# Mutations in a nanobody directed at a DUF503 protein

A phenylalanine on a β-strand marks this site on the DUF503 domain-containing protein of Calditerrivibrio nitroreducens. Aliphatic residues continue along the strand, and a largely polar helix runs beside it. All structures and binding effects described here are computed, and none is measured.

Target: MLIGSLLLKMNIPAARTLKDKRSVINSLKAKLRNKFNVSVAEVGDKDFWQSAEIAIVVVGDESALIDSQLQEVIKFVENTRDAFIVDIQQEIF

Starting nanobody: QVQLQESGGGLVQAGGSLRLSCAASGSIYEIQSYGWYRQAPGKQRELVAHSSSVGRTYYADSVKGRFTISRDNAKNTVYLQMNSLKPEDTAVYYCNALIYGADGRNLGYWGQGTQVTVSS

Structure prediction before any mutation:
Amino acid sequence: MLIGSLLLKMNIPAARTLKDKRSVINSLKAKLRNKFNVSVAEVGDKDFWQSAEIAIVVVGDESALIDSQLQEVIKFVENTRDAFIVDIQQEIF
Amino acid sequence: QVQLQESGGGLVQAGGSLRLSCAASGSIYEIQSYGWYRQAPGKQRELVAHSSSVGRTYYADSVKGRFTISRDNAKNTVYLQMNSLKPEDTAVYYCNALIYGADGRNLGYWGQGTQVTVSS
């Protein structure tokens, strides 16, 4: 059993309130769950209007397949109009 | 290993122009996106401009119409053309890139920063 994880640090430059940020982040989480078989949660910077940390996790039994799935997730997030990836930490264990 | 190196900062009079460059080197398969950030003394770092893998660009409202991000994929380099500079643009400018390395890892990288100082 292998676990693939992404920790994404996101910037949401148009957010002016926590409600604005939560709308953007909740929409992103829903789209990720709809398109991919992933677990996703906001795990950091919850009190900041323009910053969020998002964790994404998949399970599998081959690291090459997990890596391919995580790359598709990253490209999907990079197409998001309202949020920008600032940093990535990817692990497979 | 991947490294980012900024260049092109310096001292310039208000109304002037500078062009920042950021060259990525190392074992690179693909650069997914570039960003330019800046941090002025006593302020938080802010996103100035971003260029995504699908060709979308973003500019902060404070720099729209004055700054242009561009990339040269053959050289693994991103540029920030800064025109009509104002004293308020004074900051350390940082290059950020999301890079898919030849080792199959996808990571975010930061340069060490380059100082831009705009005198009145």

Both chains are numbered sequentially, without an antibody numbering scheme. In the starting model, binder L47, H50 and Y58 gather around that phenylalanine, target F84, and binder framework residues Y37 and W110 rest on target V86. The binder's CDR loops also reach the helix, from target D67 to N79. Each mutant is made from the parent, the best design at that point, and compared with it.

Mutant 1. The affinity conferred by G104→K is predicted to roughly equal that of the parent. The CDR3 glycine only brushes target D67, Q71 and Q90, and the lysine stays at the fringe of D67 and Q90 without forming a salt bridge. Binder L98 loses its contact with target I88, at no evident cost. The mutation is not kept.

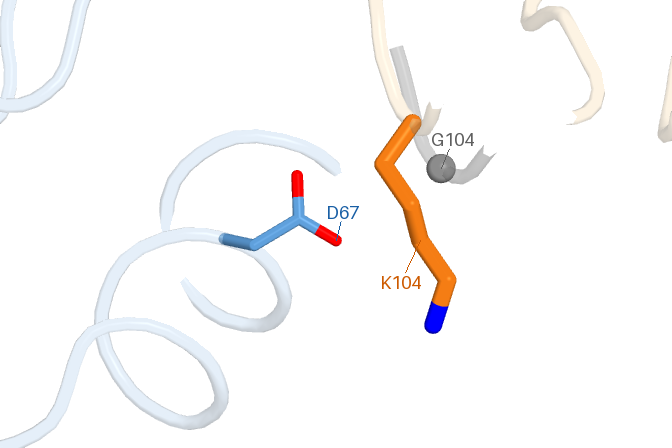
G104→K near target D67, with the old side chain in gray, the new one in orange and the target's residues in blue. Throughout, dashed lines are the polar contacts of just the one model drawn; some don't hold up in repeat predictions, and the text doesn't count them.

Mutant 2. Swapped into the parent, S33→F and Y100→F impair predicted binding. Binder S33 in CDR1 hydrogen-bonds to target E78, while binder Y100 in CDR3 hydrogen-bonds to target D67 and leans on Q71. Both mutations remove a hydroxyl, and the first also adds considerable bulk beside a carboxylate. The mutant cannot be placed reliably on the target, and either change could be responsible. The parent stands.

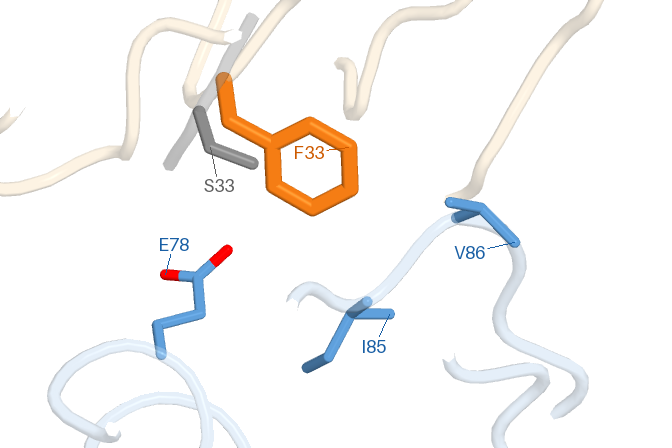
S33→F with target E78, I85 and V86.

Mutant 3. The variant carrying L98→D and G104→S is predicted to be a far worse binder than the parent, and is discarded. Binder L98 in CDR3 lies against target I85 and I88. An aspartate would put a charge on this hydrophobic surface, close to the acidic target E78. That seems a likelier cause than the change at peripheral position 104, although the mutations are not separated and the mutant's position on the target is uncertain.

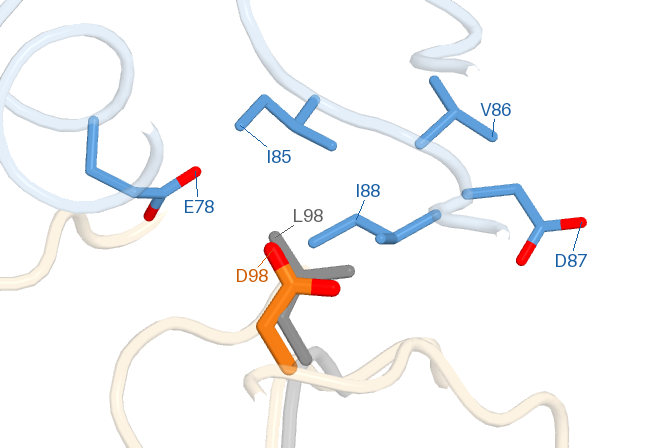
L98→D, overlaid on the parent's pose, with target E78 and I85 to I88.

Mutant 4. With Y58→N, the binder likely ranks below the parent in predicted affinity. The CDR2 tyrosine covers target P13 and F84, both good partners for an aromatic ring. Asparagine is shorter and polar, and the model no longer settles on a dependable binding mode. Because the mutation stands alone, the loss belongs to this position and probably reflects the missing ring. Y58 stays.

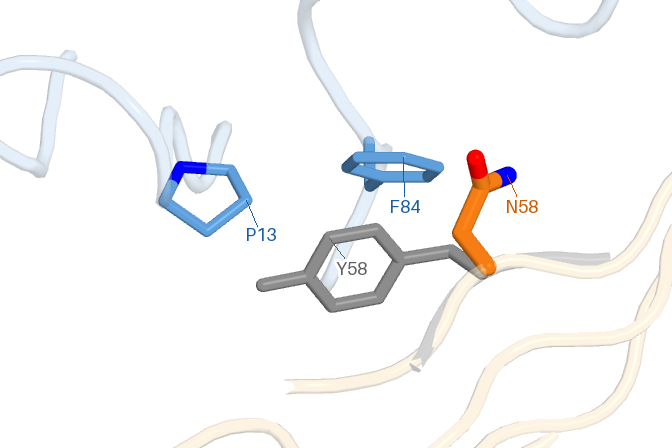
Y58→N, overlaid on the parent's pose, with target P13 and F84.

Mutant 5. With N96→Y and N106→Q, predicted binding worsens, and neither is carried forward. Both residues are in CDR3. Binder N96 hydrogen-bonds to the backbone of target V86, and binder N106 hydrogen-bonds to target Q71 while touching I74. A tyrosine may crowd the strand, and the longer glutamine may misplace its amide, but the modelled complex is too uncertain to support one explanation over the other.

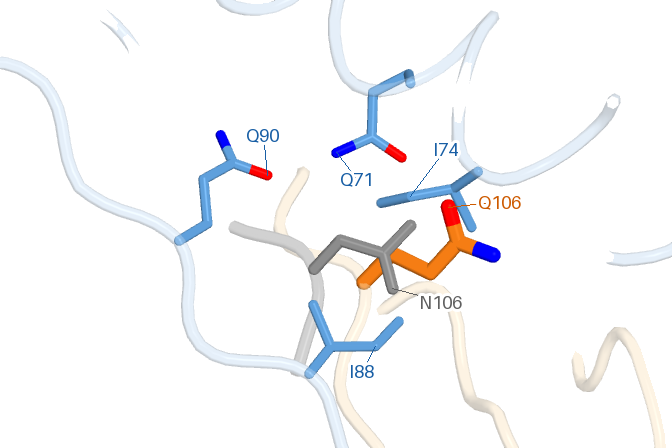
N106→Q with target Q71, I74, I88 and Q90.

Mutant 6. The S52→D variant probably binds the target about as well as the parent, according to the model. The CDR2 serine grazes target E78, whereas the aspartate grazes target R81 without forming a salt bridge. Binder L98 gains contact with target E78. A small polar residue at 52 appears to contribute little, charged or not, and the parent is retained.

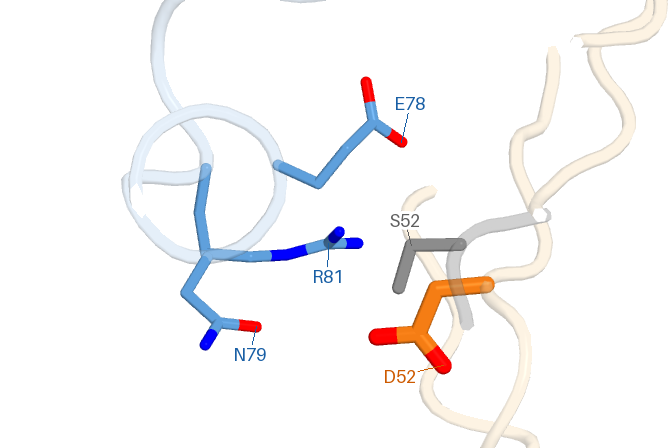
S52→D with target E78, N79 and R81.

Mutant 7. The affinity conferred by S52→H and L98→S is predicted to trail the parent's by a wide margin. Binder S52 has little contact to lose, but serine at 98 removes most of the nonpolar side chain that meets target I85 and I88. No trustworthy pose emerges. Together with mutant 3, this suggests that 98 needs hydrophobic bulk, although the histidine may also contribute. Both mutations are dropped.

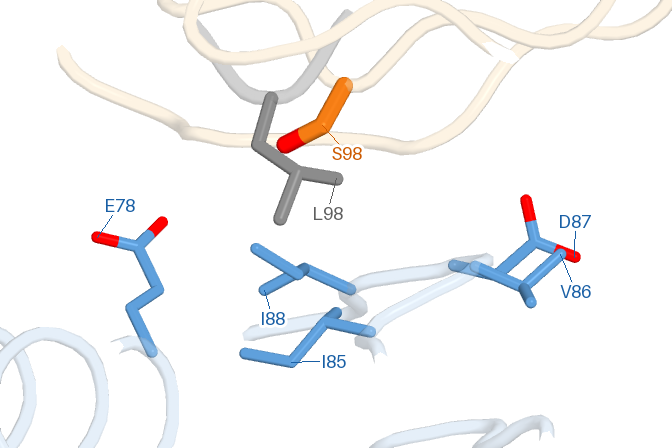
L98→S with target E78 and I85 to I88.

Mutant 8. Introduced together, Q32→Y and N106→F boost predicted binding, and this mutant becomes the parent. In CDR1, binder Q32 only skims the target helix, whereas the tyrosine hydrogen-bonds to target Q71 and lies against I74 and K75. Binder F106 gives up the asparagine's hydrogen bond to target Q71, keeps contact with Q71 and I74, and extends to I88. Both rings plausibly bury more nonpolar surface, but their separate shares are unknown.

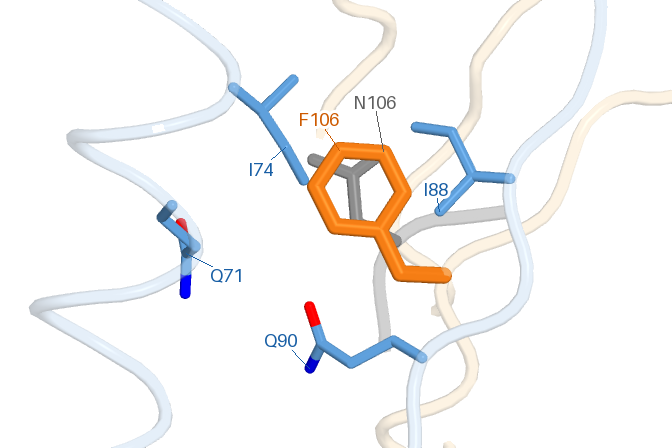
N106→F with target Q71, I74, I88 and Q90.

Mutant 9. The variant with L98→G and Y100→V is a much worse binder than the parent in the prediction, and is set aside. Glycine removes the side chain that meets target I85 and I88, and may loosen CDR3. Valine cannot reproduce the tyrosine's hydrogen bond to target D67. The new contacts cannot be read with confidence. Every replacement of L98 so far accompanies a large loss, though always alongside a second mutation.

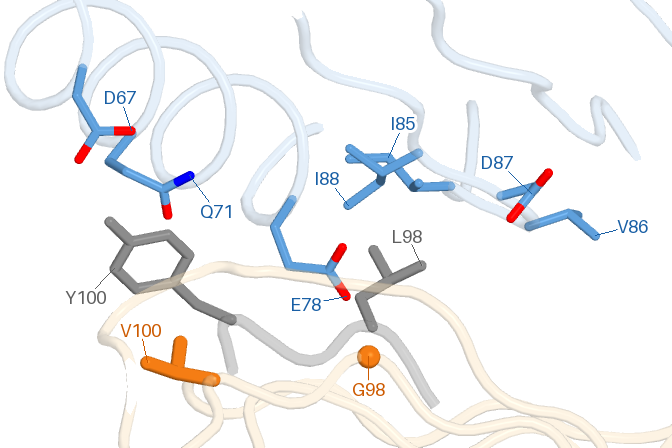
L98→G and Y100→V with target D67, Q71, E78 and I85 to I88.

Mutant 10. With V54→A and Y100→F, the binder likely ranks alongside the parent in predicted affinity, and the parent is unchanged. In CDR2, A54 largely withdraws from target N79, while binder F100 loses the bond to target D67 and makes no lasting contact. Elsewhere, binder Y32 and H50 engage target E78 and binder Y37 reaches target N11, while some packing against target I74, I85 and I88 disappears. The Y100 hydroxyl seems dispensable in this parent, which casts suspicion on S33→F in mutant 2 without isolating it.

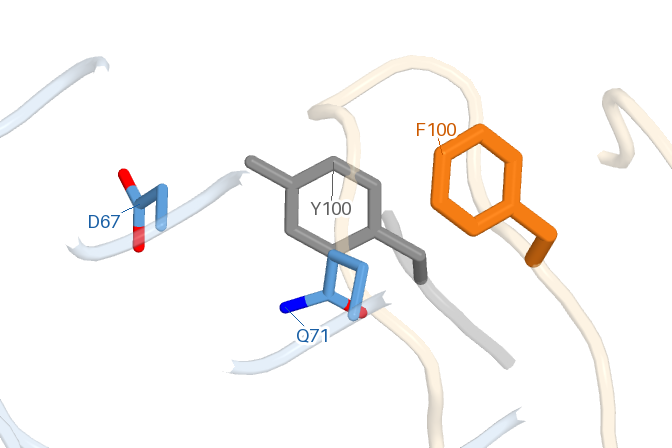
Y100→F with target D67 and Q71.

Mutant 11. With R56→S and G108→D, predicted binding worsens sharply, so neither is kept. Binder R56 in CDR2 hydrogen-bonds to target N79, despite lying near the positive target R81, and serine is probably too short to do the same. Binder G108 in CDR3 hydrogen-bonds through its backbone to target D87, so an aspartate there would face a like charge. Either effect could matter, and the model offers no reliable arrangement to distinguish them.

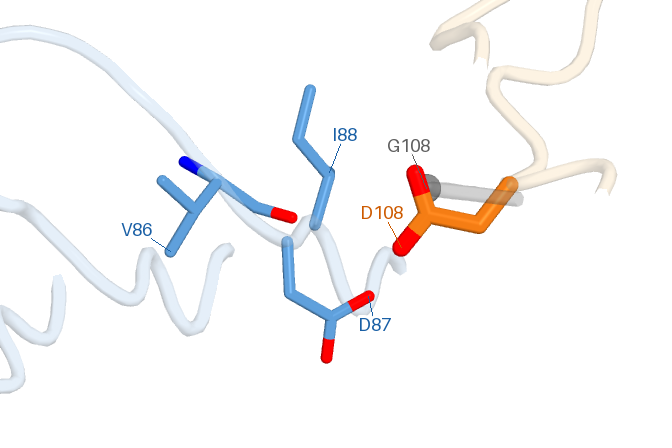
G108→D with target V86, D87 and I88.

Mutant 12. The G108→V variant is expected to bind the target far better, and becomes the parent. In place of the glycine's backbone bond to target D87, the valine sits against target V86, D87 and I88. Binder R105 gains a salt bridge to target D67 and contact with Q71, and binder D61 pairs with target R16. Binder N96 loses its bond to target V86, and binder Y32 and L98 leave target I74 and I85, respectively. The gain belongs to this one mutation, probably through nonpolar cover of the strand and the accompanying rearrangement. Position 108 evidently has room for a side chain, so any harm from aspartate would more likely stem from charge than size.

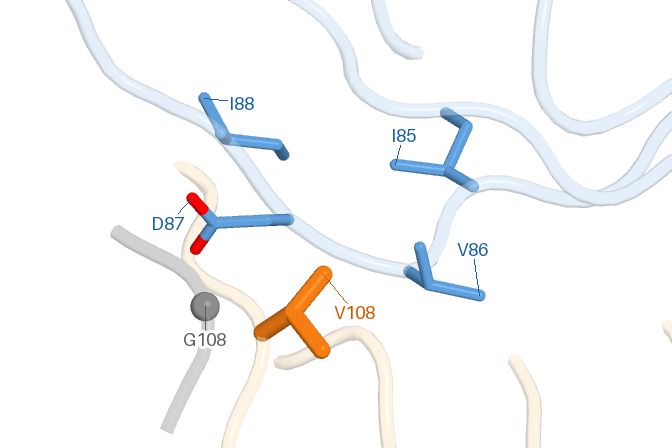
G108→V with target I85, V86, D87 and I88.

Mutant 13. The affinity conferred by I31→V and S52→Y is predicted to exceed that of the parent, and both are carried forward. Neither residue at CDR1 position 31 contacts the target consistently. Binder Y52, however, exchanges the serine's marginal contact with target E78 for packing against F84, adding another ring around that residue. The salt bridge between binder D61 and target R16 is lost. The contacts point to Y52, although an indirect effect of V31 cannot be excluded.

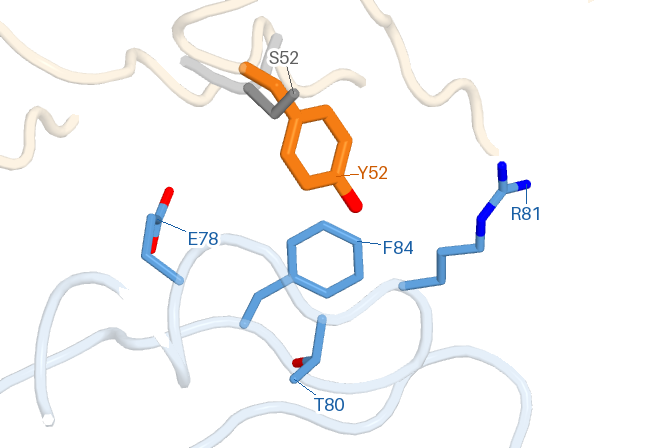
S52→Y with target E78, T80, R81 and F84.

Mutant 14. Swapped into the parent, Y32→E and N96→G severely impair predicted binding, and are rejected. By this stage, binder Y32 rests on target K75 and E78 and hydrogen-bonds to N79, while binder N96 only brushes target I85 and V86. The mutant adopts a different pose, with E32 against the like-charged target E72 and G96 faintly touching target L65. Trading a ring for an acid beside an acidic helix face may displace the binder, and the glycine may also destabilize the base of CDR3.

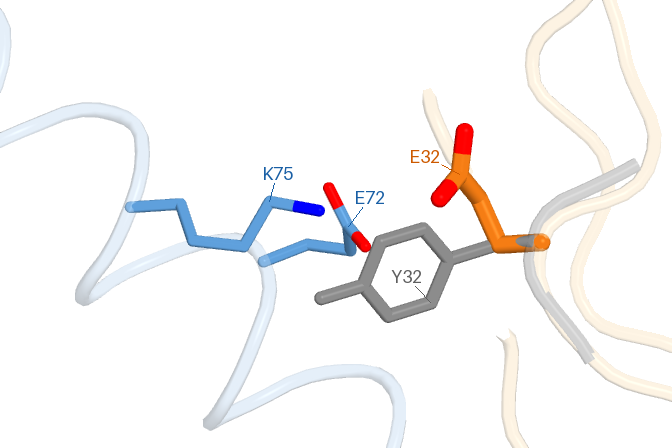
Y32→E with target E72 and K75, the parent being overlaid on the mutant's pose.

Mutant 15. The variant with R56→K and G104→R is predicted to be about as good a binder as the parent, which stays in place. Binder K56 loses the arginine's hydrogen bond to the backbone of target N79 and remains near the positive R81. Binder R104, like the glycine, hardly engages target D67 or Q71. The bond to N79 therefore appears nonessential, which leaves G108→D the likelier, though unproven, cause of the loss in mutant 11.

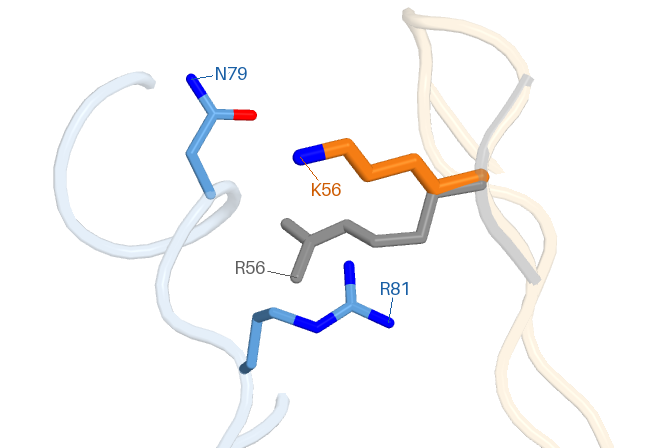
R56→K with target N79 and R81.

Mutant 16. With Y52→T and R105→Q, the binder likely ranks far below the parent in predicted affinity, and neither is adopted. Binder T52 no longer reaches target F84. In CDR3, binder R105 lies along target D67, Q71 and Q90 and forms a salt bridge with D67. Glutamine keeps the Q71 contact, but reduces the salt bridge to a neutral hydrogen bond and leaves Q90. Both losses plausibly contribute, in unknown proportion.

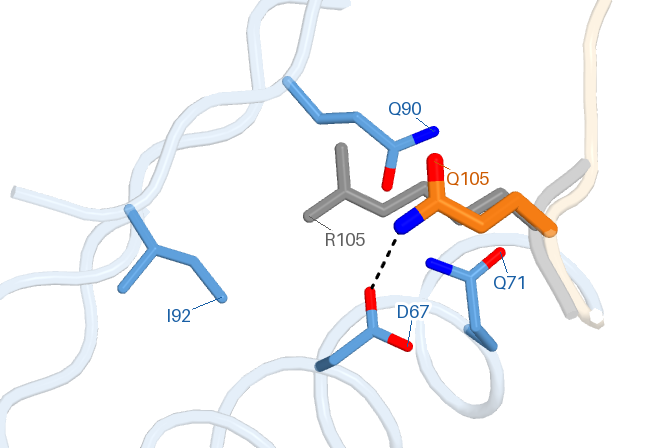
R105→Q with target D67, Q71, Q90 and I92.

The best design overall is mutant 13, which carries I31→V, Q32→Y, S52→Y, N106→F and G108→V. Its interface is modelled with confidence, and it is predicted to bind far better than the starting nanobody.

Final nanobody: QVQLQESGGGLVQAGGSLRLSCAASGSIYEVYSYGWYRQAPGKQRELVAHSYSVGRTYYADSVKGRFTISRDNAKNTVYLQMNSLKPEDTAVYYCNALIYGADGRFLVYWGQGTQVTVSS

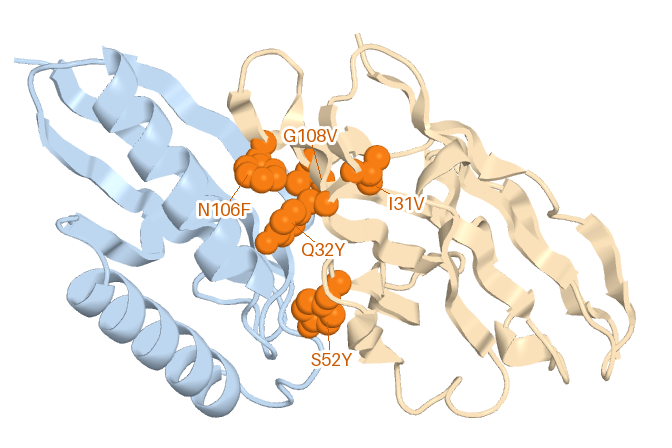
The final complex, with the target in pale blue, the binder in pale orange and the side chains that differ from the start as orange spheres.

Against this target, the predictions favor nonpolar cover of the strand from F84 to I88. Target F84 suits a cluster of binder rings, H50, Y52 and Y58, with L47 alongside and Y58 also covering target P13. Target V86 to I88 suits a compact hydrophobic residue at binder 108, supported by framework Y37 and W110. The evidence is most direct for Y58 and V108, each tested by a single mutation.

Along the helix, the predictions favor aromatic residues at binder 32 and 106, and leucine at 98, which ends up against target I74 and E78. Polar partners complete the interface: binder S33 and H50 hydrogen-bond to target E78, and binder R105 pairs with target D67. These preferences rest on contacts and paired mutations, so they are less certain. Binder positions 54, 100 and 104 appear more tolerant, and 56 accepts lysine. The predictions argue against shrinking L98 or Y58, giving up Y52 and R105 together, adding bulk at 33, and placing acidic residues at 32, 98 or 108, where the target presents hydrophobic surface and carboxylates of its own.